The target is a WXG100 family type VII secretion target from Nocardioides.

Its sequence: MIDLADPEAIEAVAARLDARAEEVREGRRGFDAKVAGVAWSSDGADDYRGRCEEMSRAIQRNVTDLEQAADDLRAHAEAVRRRLAWMEDMVDQLRRQAEAAWEAGRDTVEEGVDAARDLTEATFEWGEDQVESAWKKVLSW

The starting minibinder: MKKEKKKKKFKSKIIFLAILTEAFSEFLLAFIKELIEAVENGNPPIVDKLFDKFKKATEIFKKKIEKILNA

The predicted pose of the binder on its target:
């Protein structure tokens, strides 16, 4: 599984988008400077200048959109990190429960089987055979 | 199967969003260079064509991004 769900990879893309946004912003400033440097002395020039100013504002809106996209990707990376931390915590909890069950079952196999039945009461959809099978797996490791 | 399909769709969304946004940023850079040239040459019909092209491309890109984010 090629995994662009890696938060570091997602953040690298976000950083590249911010760099692109800055390049576009710099280009917009160069465009504005060029427009300002043109001598305007007629009514047609005012219309032309007005179109250029509208374009500059539209370019700036796109800079903001690129920066927003970068922020969205960073928020996504943070959500992925929280999900991974939750999964790691769940694995640790399950491992601790398995270790405690192993310690309780070391006294006797018979007591371990009875303890397994008590511990799995909340999973009563399982048959008695499946409960024993699950605990035999735990005990054999 | 439904969980695996959702996970794959989610990964595809992020990959597609990144590719699409990168392509849009490249369009913007190329467009600005062309726009500066048109201003230097003082060619109003070309500037008008570029403005129209910019608005259409930006609208398409924003709609595609919105679809991805809301899918």
């Amino acid at each position: 599984m090629i995994d662009l769900a890696d938060p570091e990879a997602i953040e690298a893309v976000a950083a590249r988008l911010d760099a692109r946004a800055e390049e576009v912003r710099e280009g917009r400033r160069g465009f504005d400077a060029k427009v300002a440097g043109v001598a305007w002395s007629s009514d047609g020039a005012d219309d032309y200048r007005g179109r250029c100013e509208e374009m500059s504002r539209a370019i700036q809106r796109n800079v903001t959109d690129l920066e927003q996209a970068a922020d969205d990707l960073r928020a996504h990376a943070e959500a992925v990190r929280r999900r991974l931390a939750w999964m790691e915590d769940m694995v640790d909890q399950l491992r601790r429960q398995a270790e405690a069950a192993w310690e309780a079952g070391r006294d006797t196999v018979e007591e371990g089987v009875d303890a397994a039945r008590d511990l799995t009461e909340a999973t009563f959809e399982w048959g008695e055979d499946q409960v024993e099978s699950a605990w035999k797996k735990v005990l054999s490791w | 199967m439904k969980k695996e399909k959702k996970k794959k769709k989610f990964k595809s969304k992020i990959i597609f969003l990144a590719i699409l946004t990168e392509a849009f940023s490249e369009f913007l850079l190329a467009f600005i260079k062309e726009l500066i040239e048109a201003v230097e040459n003082g060619n109003p019909p070309i500037v008008d064509k570029l403005f129209d092209k910019f608005k259409k491309a930006t609208e398409i890109f924003k709609k595609k991004i919105e679809k991805i984010l809301n899918a």

Every structure here was computed rather than measured, so please take each effect on binding as a prediction.

We began with Ser25Val in the binder's first helix and Pro44Tyr in its second. Under this pair, the predicted interface became stronger. Ser25 had rested against the target's Arg20 and Leu66, and valine kept only Arg20. Pro44 had met the target's Tyr48, while the larger tyrosine also reached Trp40. Added aromatic contact may have helped, but the substitutions came together and the binder shifted, so neither can take the credit. Both entered the baseline.

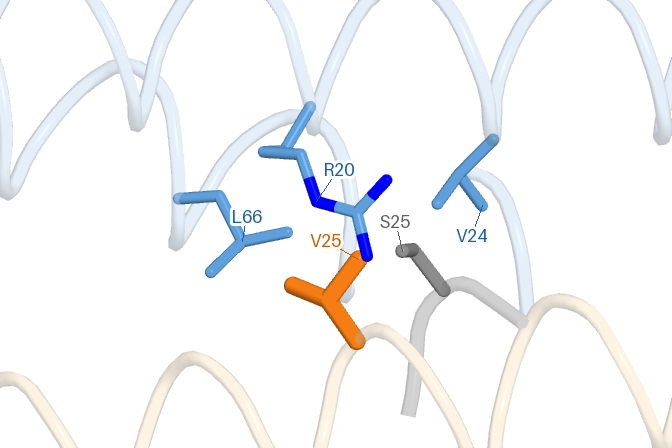
Ser25Val near the target's Arg20, Val24 and Leu66, with the old side chain in gray, the new one in orange and target residues in blue. These views use one predicted model apiece and draw its polar contacts as dashes; a bond that most other predictions lack is treated as absent in the text.

The next step was Ile14Leu, in the first helix. With the binder carrying it, the expected affinity held steady. Isoleucine had leaned on the target's Leu4, whereas leucine only grazed Val131 and Trp135. Since that contact went without apparent cost, it was probably contributing little. The baseline kept isoleucine.

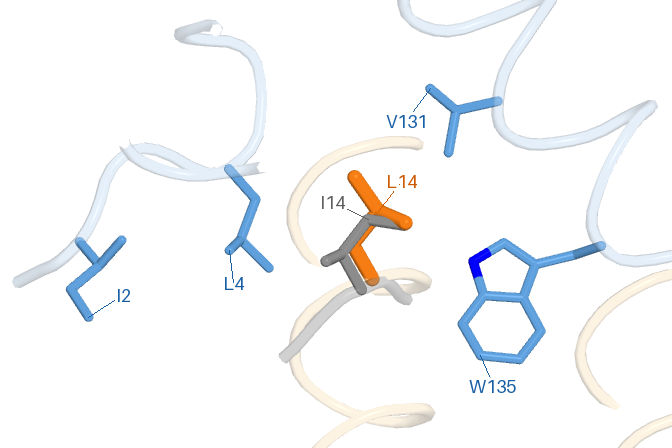
Ile14Leu with the target's Ile2, Leu4, Val131 and Trp135.

Then came Lys62Ile, in the second helix. Per the model, it probably lowered affinity by a wide margin. Lysine had only brushed the target's Trp141, and with isoleucine the binder could no longer be placed reliably. So faint a contact does not explain the loss, although trading a flexible, charged side chain for a branched, greasy one may have mattered. Lysine stayed.

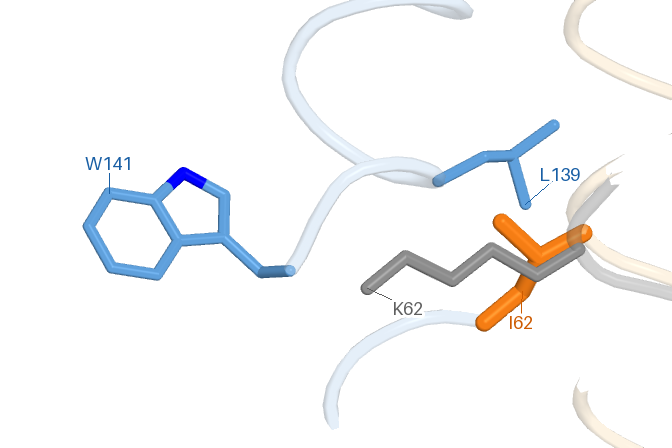
Lys62Ile with the target's Leu139 and Trp141.

Upon Val47Phe, also in the second helix, the complex was predicted to form more readily. Valine had hardly reached the target's Cys52 and Met55, but the phenylalanine ring settled against Cys52, plausibly filling space that had been left open. The binder also moved: its Lys62 gained a salt bridge to the target's Asp65, while its Lys11 lost one to Asp3. Phe47 joined the baseline.

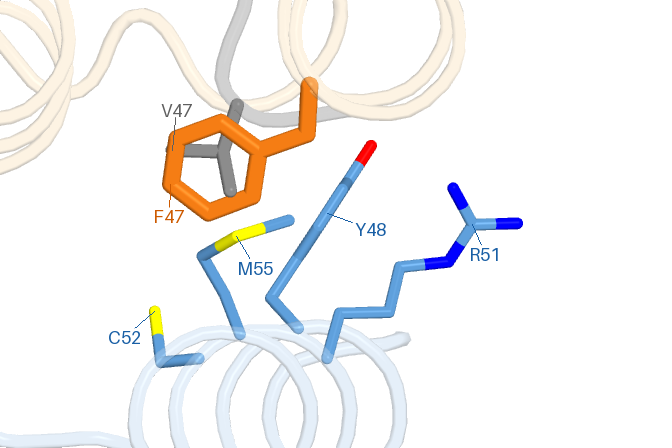
Val47Phe with the target's Tyr48, Arg51, Cys52 and Met55.

We turned to Glu40Gln, late in the first helix. Its predicted effect was weaker binding. Glutamate had both lain against the target's Lys34 and formed a salt bridge with it. Glutamine, nearly the same shape but neutral, kept the contact and lost the bridge. That is a fairly clean comparison, and it suggests the charge itself was useful. Glu40 remained.

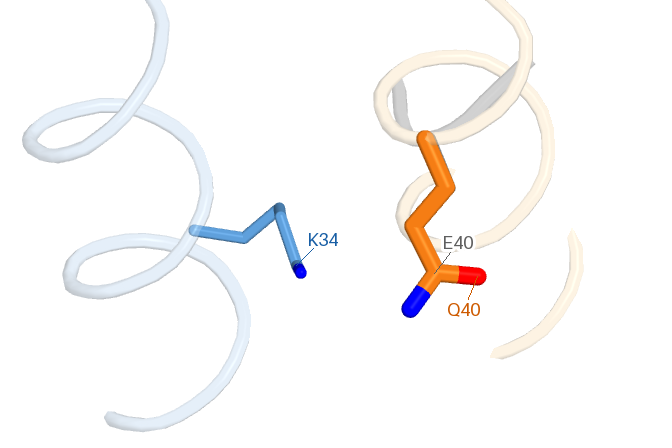
Glu40Gln with the target's Lys34.

Relative to the baseline, Leu28Ala, in the first helix, greatly weakened the modelled association. Both side chains touched the target's Val24, and the binder even gained contacts elsewhere, including a hydrogen bond from its Thr58 to the target's Asn62. The contacts alone therefore do not account for the drop. Presumably alanine's methyl group left empty much of the space that leucine had filled. Leucine was retained.

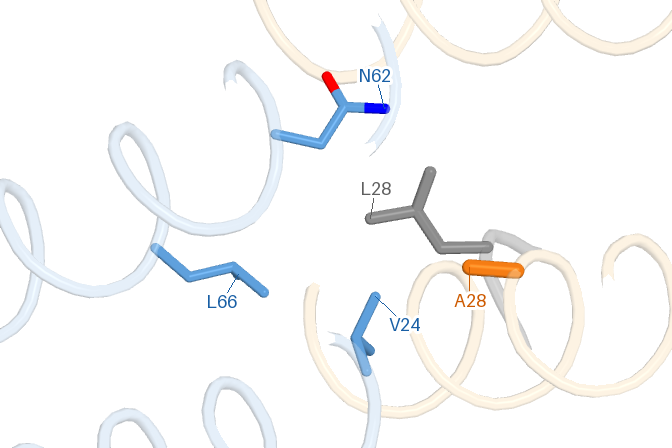
Leu28Ala with the target's Val24, Asn62 and Leu66.

Under Phe54His, in the second helix, the computed interface grew stronger. Phenylalanine had sat against the target's Ala58 and Ile59. Histidine lay against Met55 and Ala58 and added a hydrogen bond to Asn62, as did the binder's nearby Thr58. We can infer that this spot, where nonpolar surface meets an amide, suited a ring that could also form hydrogen bonds. His54 was carried forward.

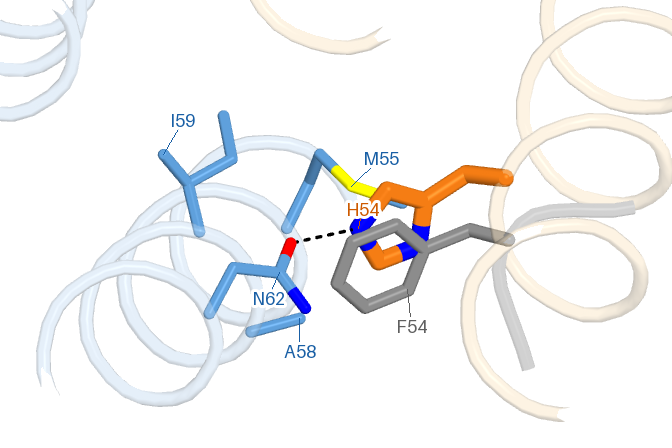
Phe54His with the target's Met55, Ala58, Ile59 and Asn62.

The following step revisited the second helix with Tyr44Glu. When the binder carried it, predicted affinity stayed about level. Tyrosine had touched the target's Trp40 and Tyr48. Glutamate kept Tyr48, let go of Trp40 and brought its negative charge close to the target's Asp47. That sounds costly, but the binder shifted and gained other contacts, including a backbone hydrogen bond from its Ala38 to Tyr48, which may have compensated. The baseline was unchanged.

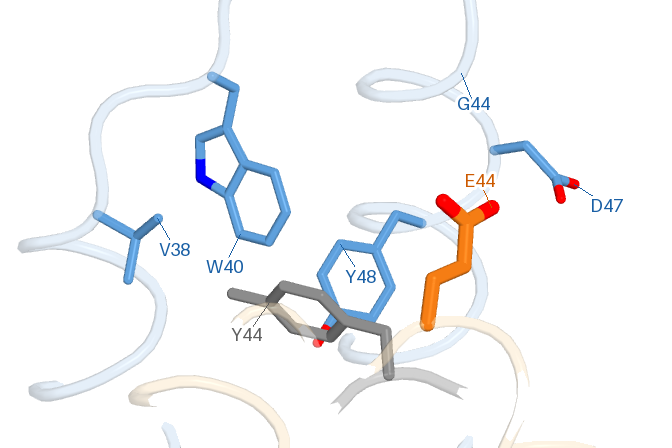
Tyr44Glu with the target's Val38, Trp40, Gly44, Asp47 and Tyr48.

Tyr44Arg put the opposite charge in the same place. According to the model, it probably did not alter affinity. Arginine also kept the target's Tyr48 and gave up Trp40, while forming hydrogen bonds to Ser42 and the backbone of Asp43. New hydrogen bonds need not be a net gain, since exposed polar groups already have water as a partner. Tyrosine stayed.

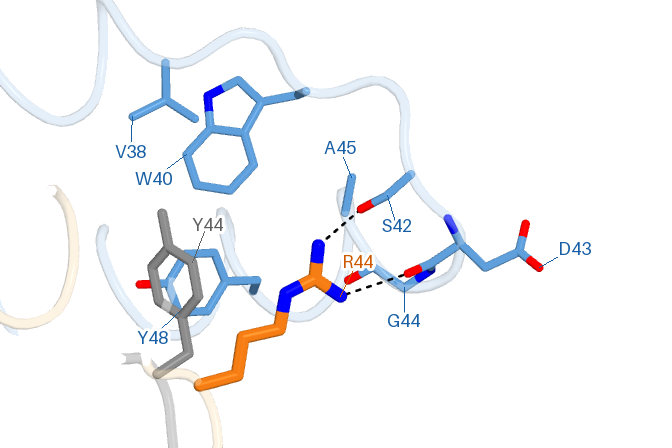
Tyr44Arg with the target's Val38, Trp40, Ser42, Asp43 and Tyr48.

Upon Leu28Gln, back in the first helix, the modelled complex formed far less readily. Leucine in this baseline touched the target's Val24 and Asn62. Glutamine kept only Val24, and the binder moved, losing contacts with the target's Leu4 and Asp72. Alanine had lacked bulk, and glutamine restored bulk but made it polar, so this position appeared to need both size and hydrophobicity. The baseline kept Leu28.

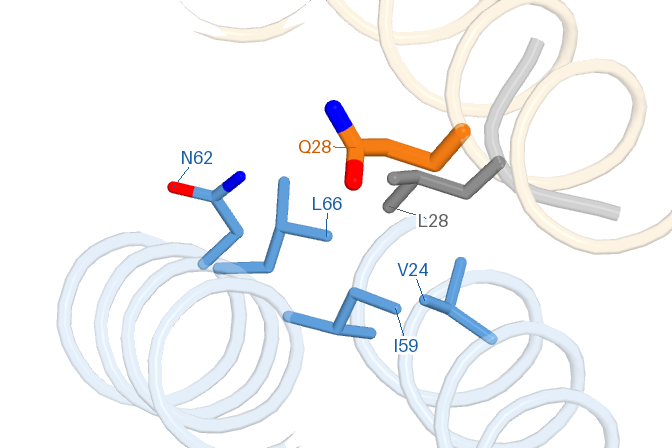
Leu28Gln with the target's Val24, Ile59, Asn62 and Leu66.

The expected effect of Glu22Pro, in the middle of the first helix, was that binding got weaker. Glutamate had formed salt bridges with the target's Arg16 and Arg20, and proline made no lasting contact at all. Proline also lacks the backbone hydrogen that a helix relies on, so lost charge pairing and a strained helix could each have contributed. The substitution was dropped.

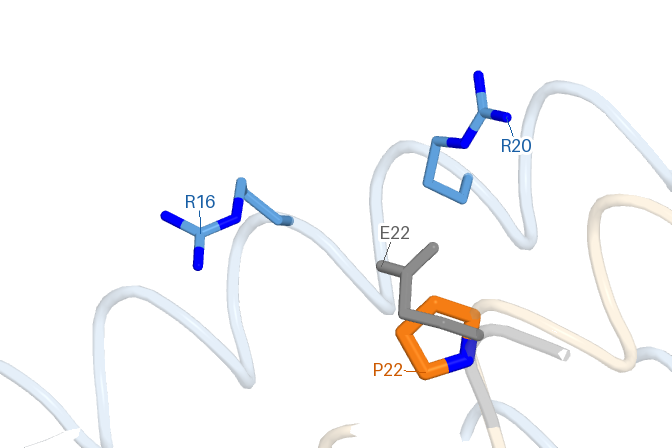
Glu22Pro with the target's Arg16 and Arg20.

Compared with the baseline, Tyr44Met left the predicted association much as it was. Methionine touched the target's Trp40 and Tyr48, just as tyrosine had. Aromatic, acidic, basic and now flexible nonpolar side chains had all performed alike at this second-helix position, each keeping contact with Tyr48. It seemed a tolerant site, and tyrosine remained.

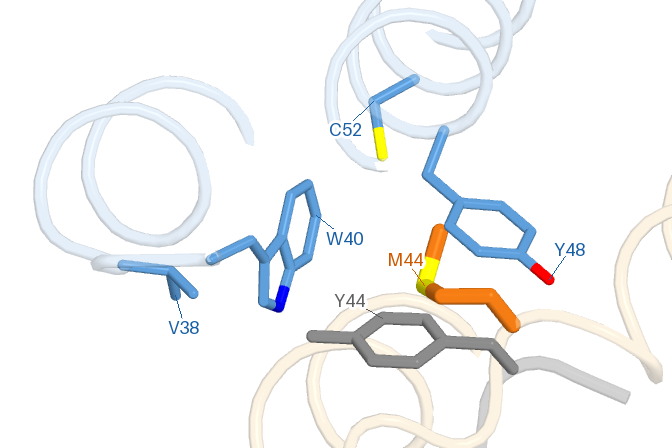
Tyr44Met with the target's Val38, Trp40, Tyr48 and Cys52.

Under Thr58Ser, in the second helix, the modelled interface became stronger. Both hydroxyl groups formed a hydrogen bond to the target's Asn62, so the local contact does not explain the gain. Elsewhere, the binder's Glu22, Val25 and Leu35 came to rest against the target's Arg20, Val24 and Met55, respectively. Perhaps removing a methyl group let the helices seat more snugly. Ser58 went into the baseline.

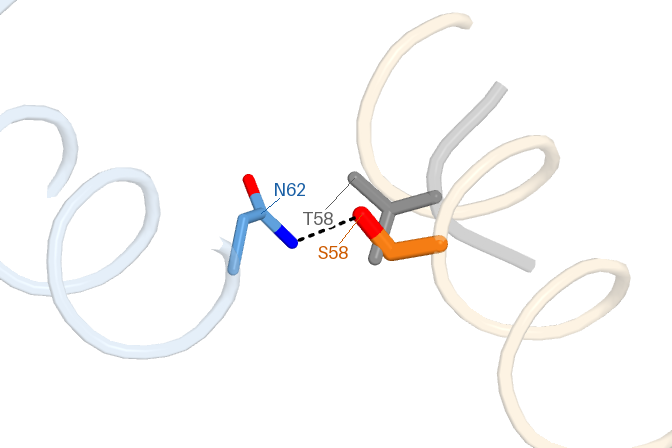
Thr58Ser with the target's Asn62.

The next step combined Ile14Leu, Leu17Ile and Ala18Asp in the first helix. With the binder carrying all three, its expected affinity rose. Ile14 had only skimmed the target's Leu4 and Leu73, whereas leucine nestled against Ala9, Ile10 and Val13. Position 17 kept its contact with the target's Leu73. Ala18 had scarcely met the target's Val13, while aspartate pressed against it and formed a salt bridge with Arg16.

The binder shifted as well, and Ile14Leu alone had made no difference in an earlier baseline, so we cannot assign the gain to any one substitution. All three were carried forward.

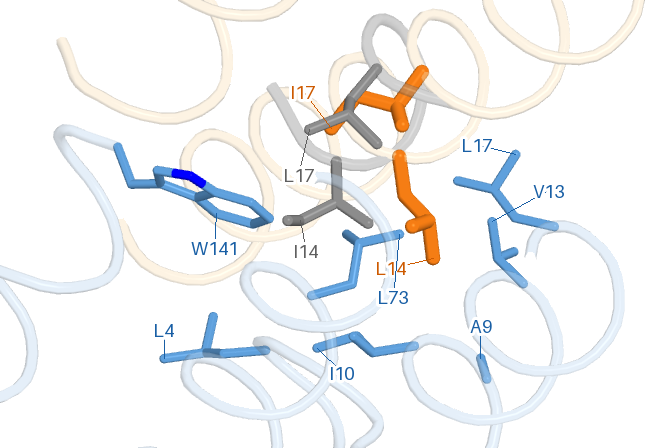
Ile14Leu and Leu17Ile with the target's Leu4, Ala9, Ile10, Val13, Leu17, Leu73 and Trp141.

Per the model, Glu22Asp, in the same helix, probably left affinity unchanged. Glutamate had paired with the target's Arg16 and Arg20, and the shorter aspartate reached only Arg20. Set beside the proline result, this suggests that an acid near Arg20 on an intact helix was enough, perhaps because the binder's Asp18 now attended to Arg16. Glutamate stayed.

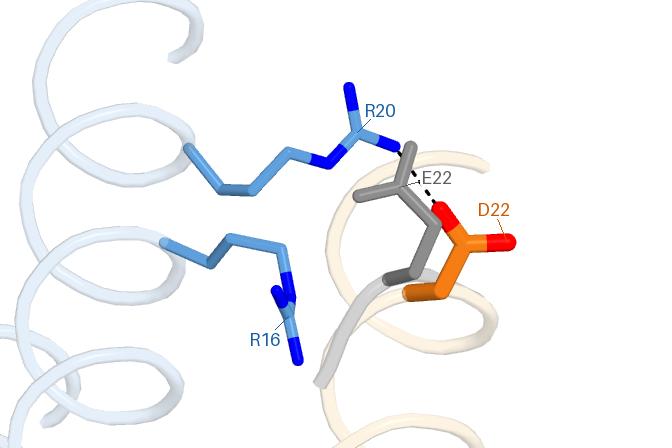
Glu22Asp with the target's Arg16 and Arg20.

Upon Phe31Val in the first helix together with Lys62Arg in the second, the complex was predicted to form about as readily. The binder's Phe31 had covered the target's Met55 and Ile59, where valine made no persistent contact. Arginine preserved lysine's salt bridge to the target's Asp65 and also lay against Arg61, despite their like charges. Either both substitutions were harmless or their effects cancelled. Neither was adopted.

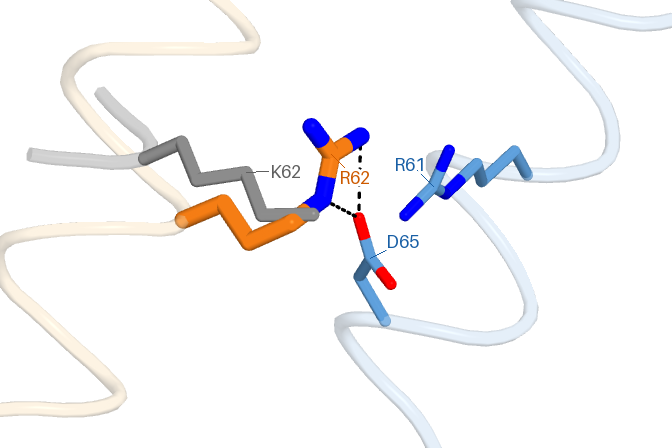
Lys62Arg with the target's Arg61 and Asp65.

The predicted effect of Val25Ile, in the first helix, was that binding got neither stronger nor weaker. Valine by now touched the target's Arg20 and Leu66, and isoleucine touched the same residues. There was apparently room for an extra carbon, but little new surface for it to cover. The baseline kept valine.

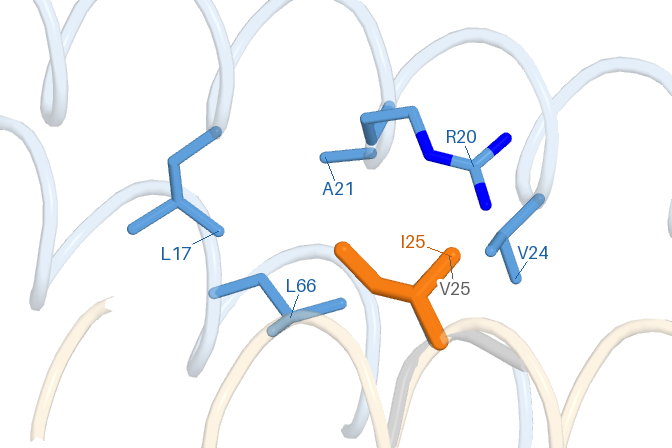
Val25Ile with the target's Leu17, Arg20, Ala21, Val24 and Leu66.

Relative to the baseline, Asp18Asn, also in the first helix, did not appreciably alter the computed association. Asparagine lost the salt bridge to the target's Arg16 and most of the contact with Val13. Meanwhile, the binder's Lys6 found a salt bridge to the target's Glu132, which may have offset this. Unlike the charge at position 40, this one seemed dispensable, so it is doubtful that it alone drove the triple substitution's gain. Aspartate remained.

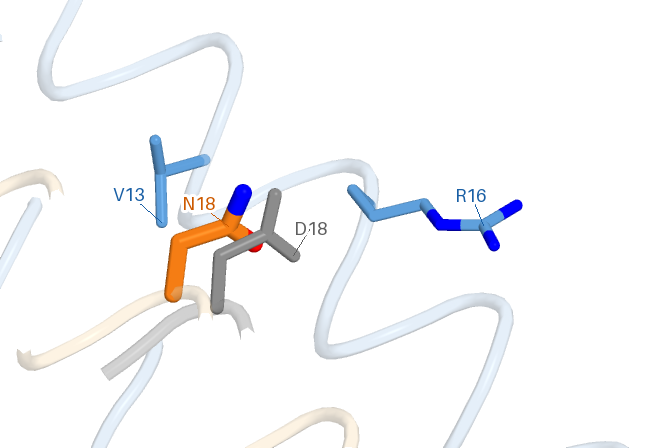
Asp18Asn with the target's Val13 and Arg16.

Under Leu69Phe, near the end of the second helix, the predicted interface was about as strong as before. Leucine had rested on the target's Ala69, Asp72 and Leu73. Phenylalanine kept these and reached Trp141 too, but that residue sits at the very end of the target chain, where mobility may limit what a contact is worth. The baseline kept leucine.

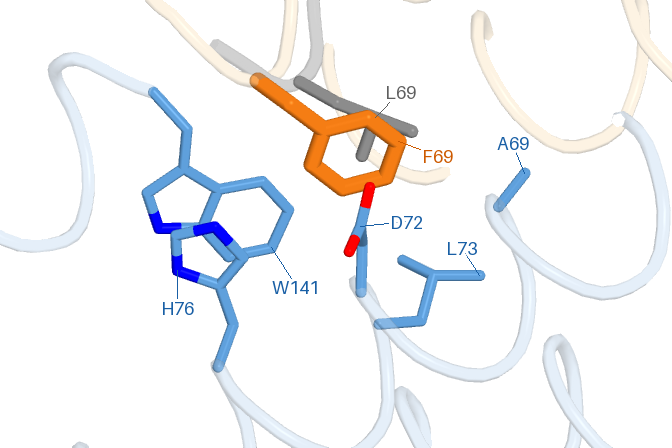
Leu69Phe with the target's Ala69, Asp72, Leu73, His76 and Trp141.

That left the best design overall, carrying Ile14Leu, Leu17Ile, Ala18Asp, Ser25Val, Pro44Tyr, Val47Phe, Phe54His and Thr58Ser. It was predicted to bind far better than the starting design, and its interface was modelled with confidence.

Its sequence: MKKEKKKKKFKSKLIFIDILTEAFVEFLLAFIKELIEAVENGNYPIFDKLFDKHKKASEIFKKKIEKILNA

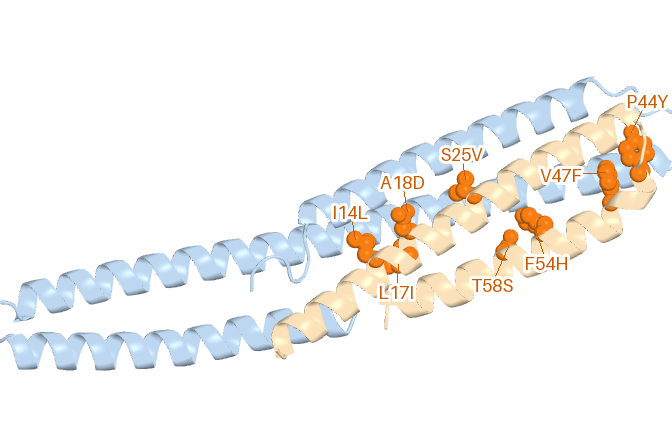
The whole final complex, with the target in pale blue, the binder in pale orange and the side chains that differ from the start as orange spheres.

So what did this target want from a binder? The predictions favored a long hydrophobic face laid against its helices. The clearest requirement was a bulky, nonpolar residue at binder position 28, with leucine against the target's Val24 and Asn62. They also favored phenylalanine at 47, against the target's Tyr48 and Cys52, and a branched nonpolar residue sat comfortably at 25. At the other end, the binder's Leu14, Ile17 and Asp18 were favored as a group, beside the target's Ala9, Ile10, Val13, Arg16 and Leu73.

Around that face, the predictions favored well-placed polar groups. Histidine at binder position 54 and serine at 58 both formed hydrogen bonds to the target's Asn62. An acid suited position 40, opposite the target's Lys34, and position 22, opposite Arg20, while a long basic side chain suited 62, near Asp65. Position 44 accepted varied chemistry, and extra size at 25 or 69 brought no predicted benefit.

The things to avoid, by these predictions, were a small or polar residue at binder position 28, isoleucine at 62, proline at 22 and the loss of negative charge at 40.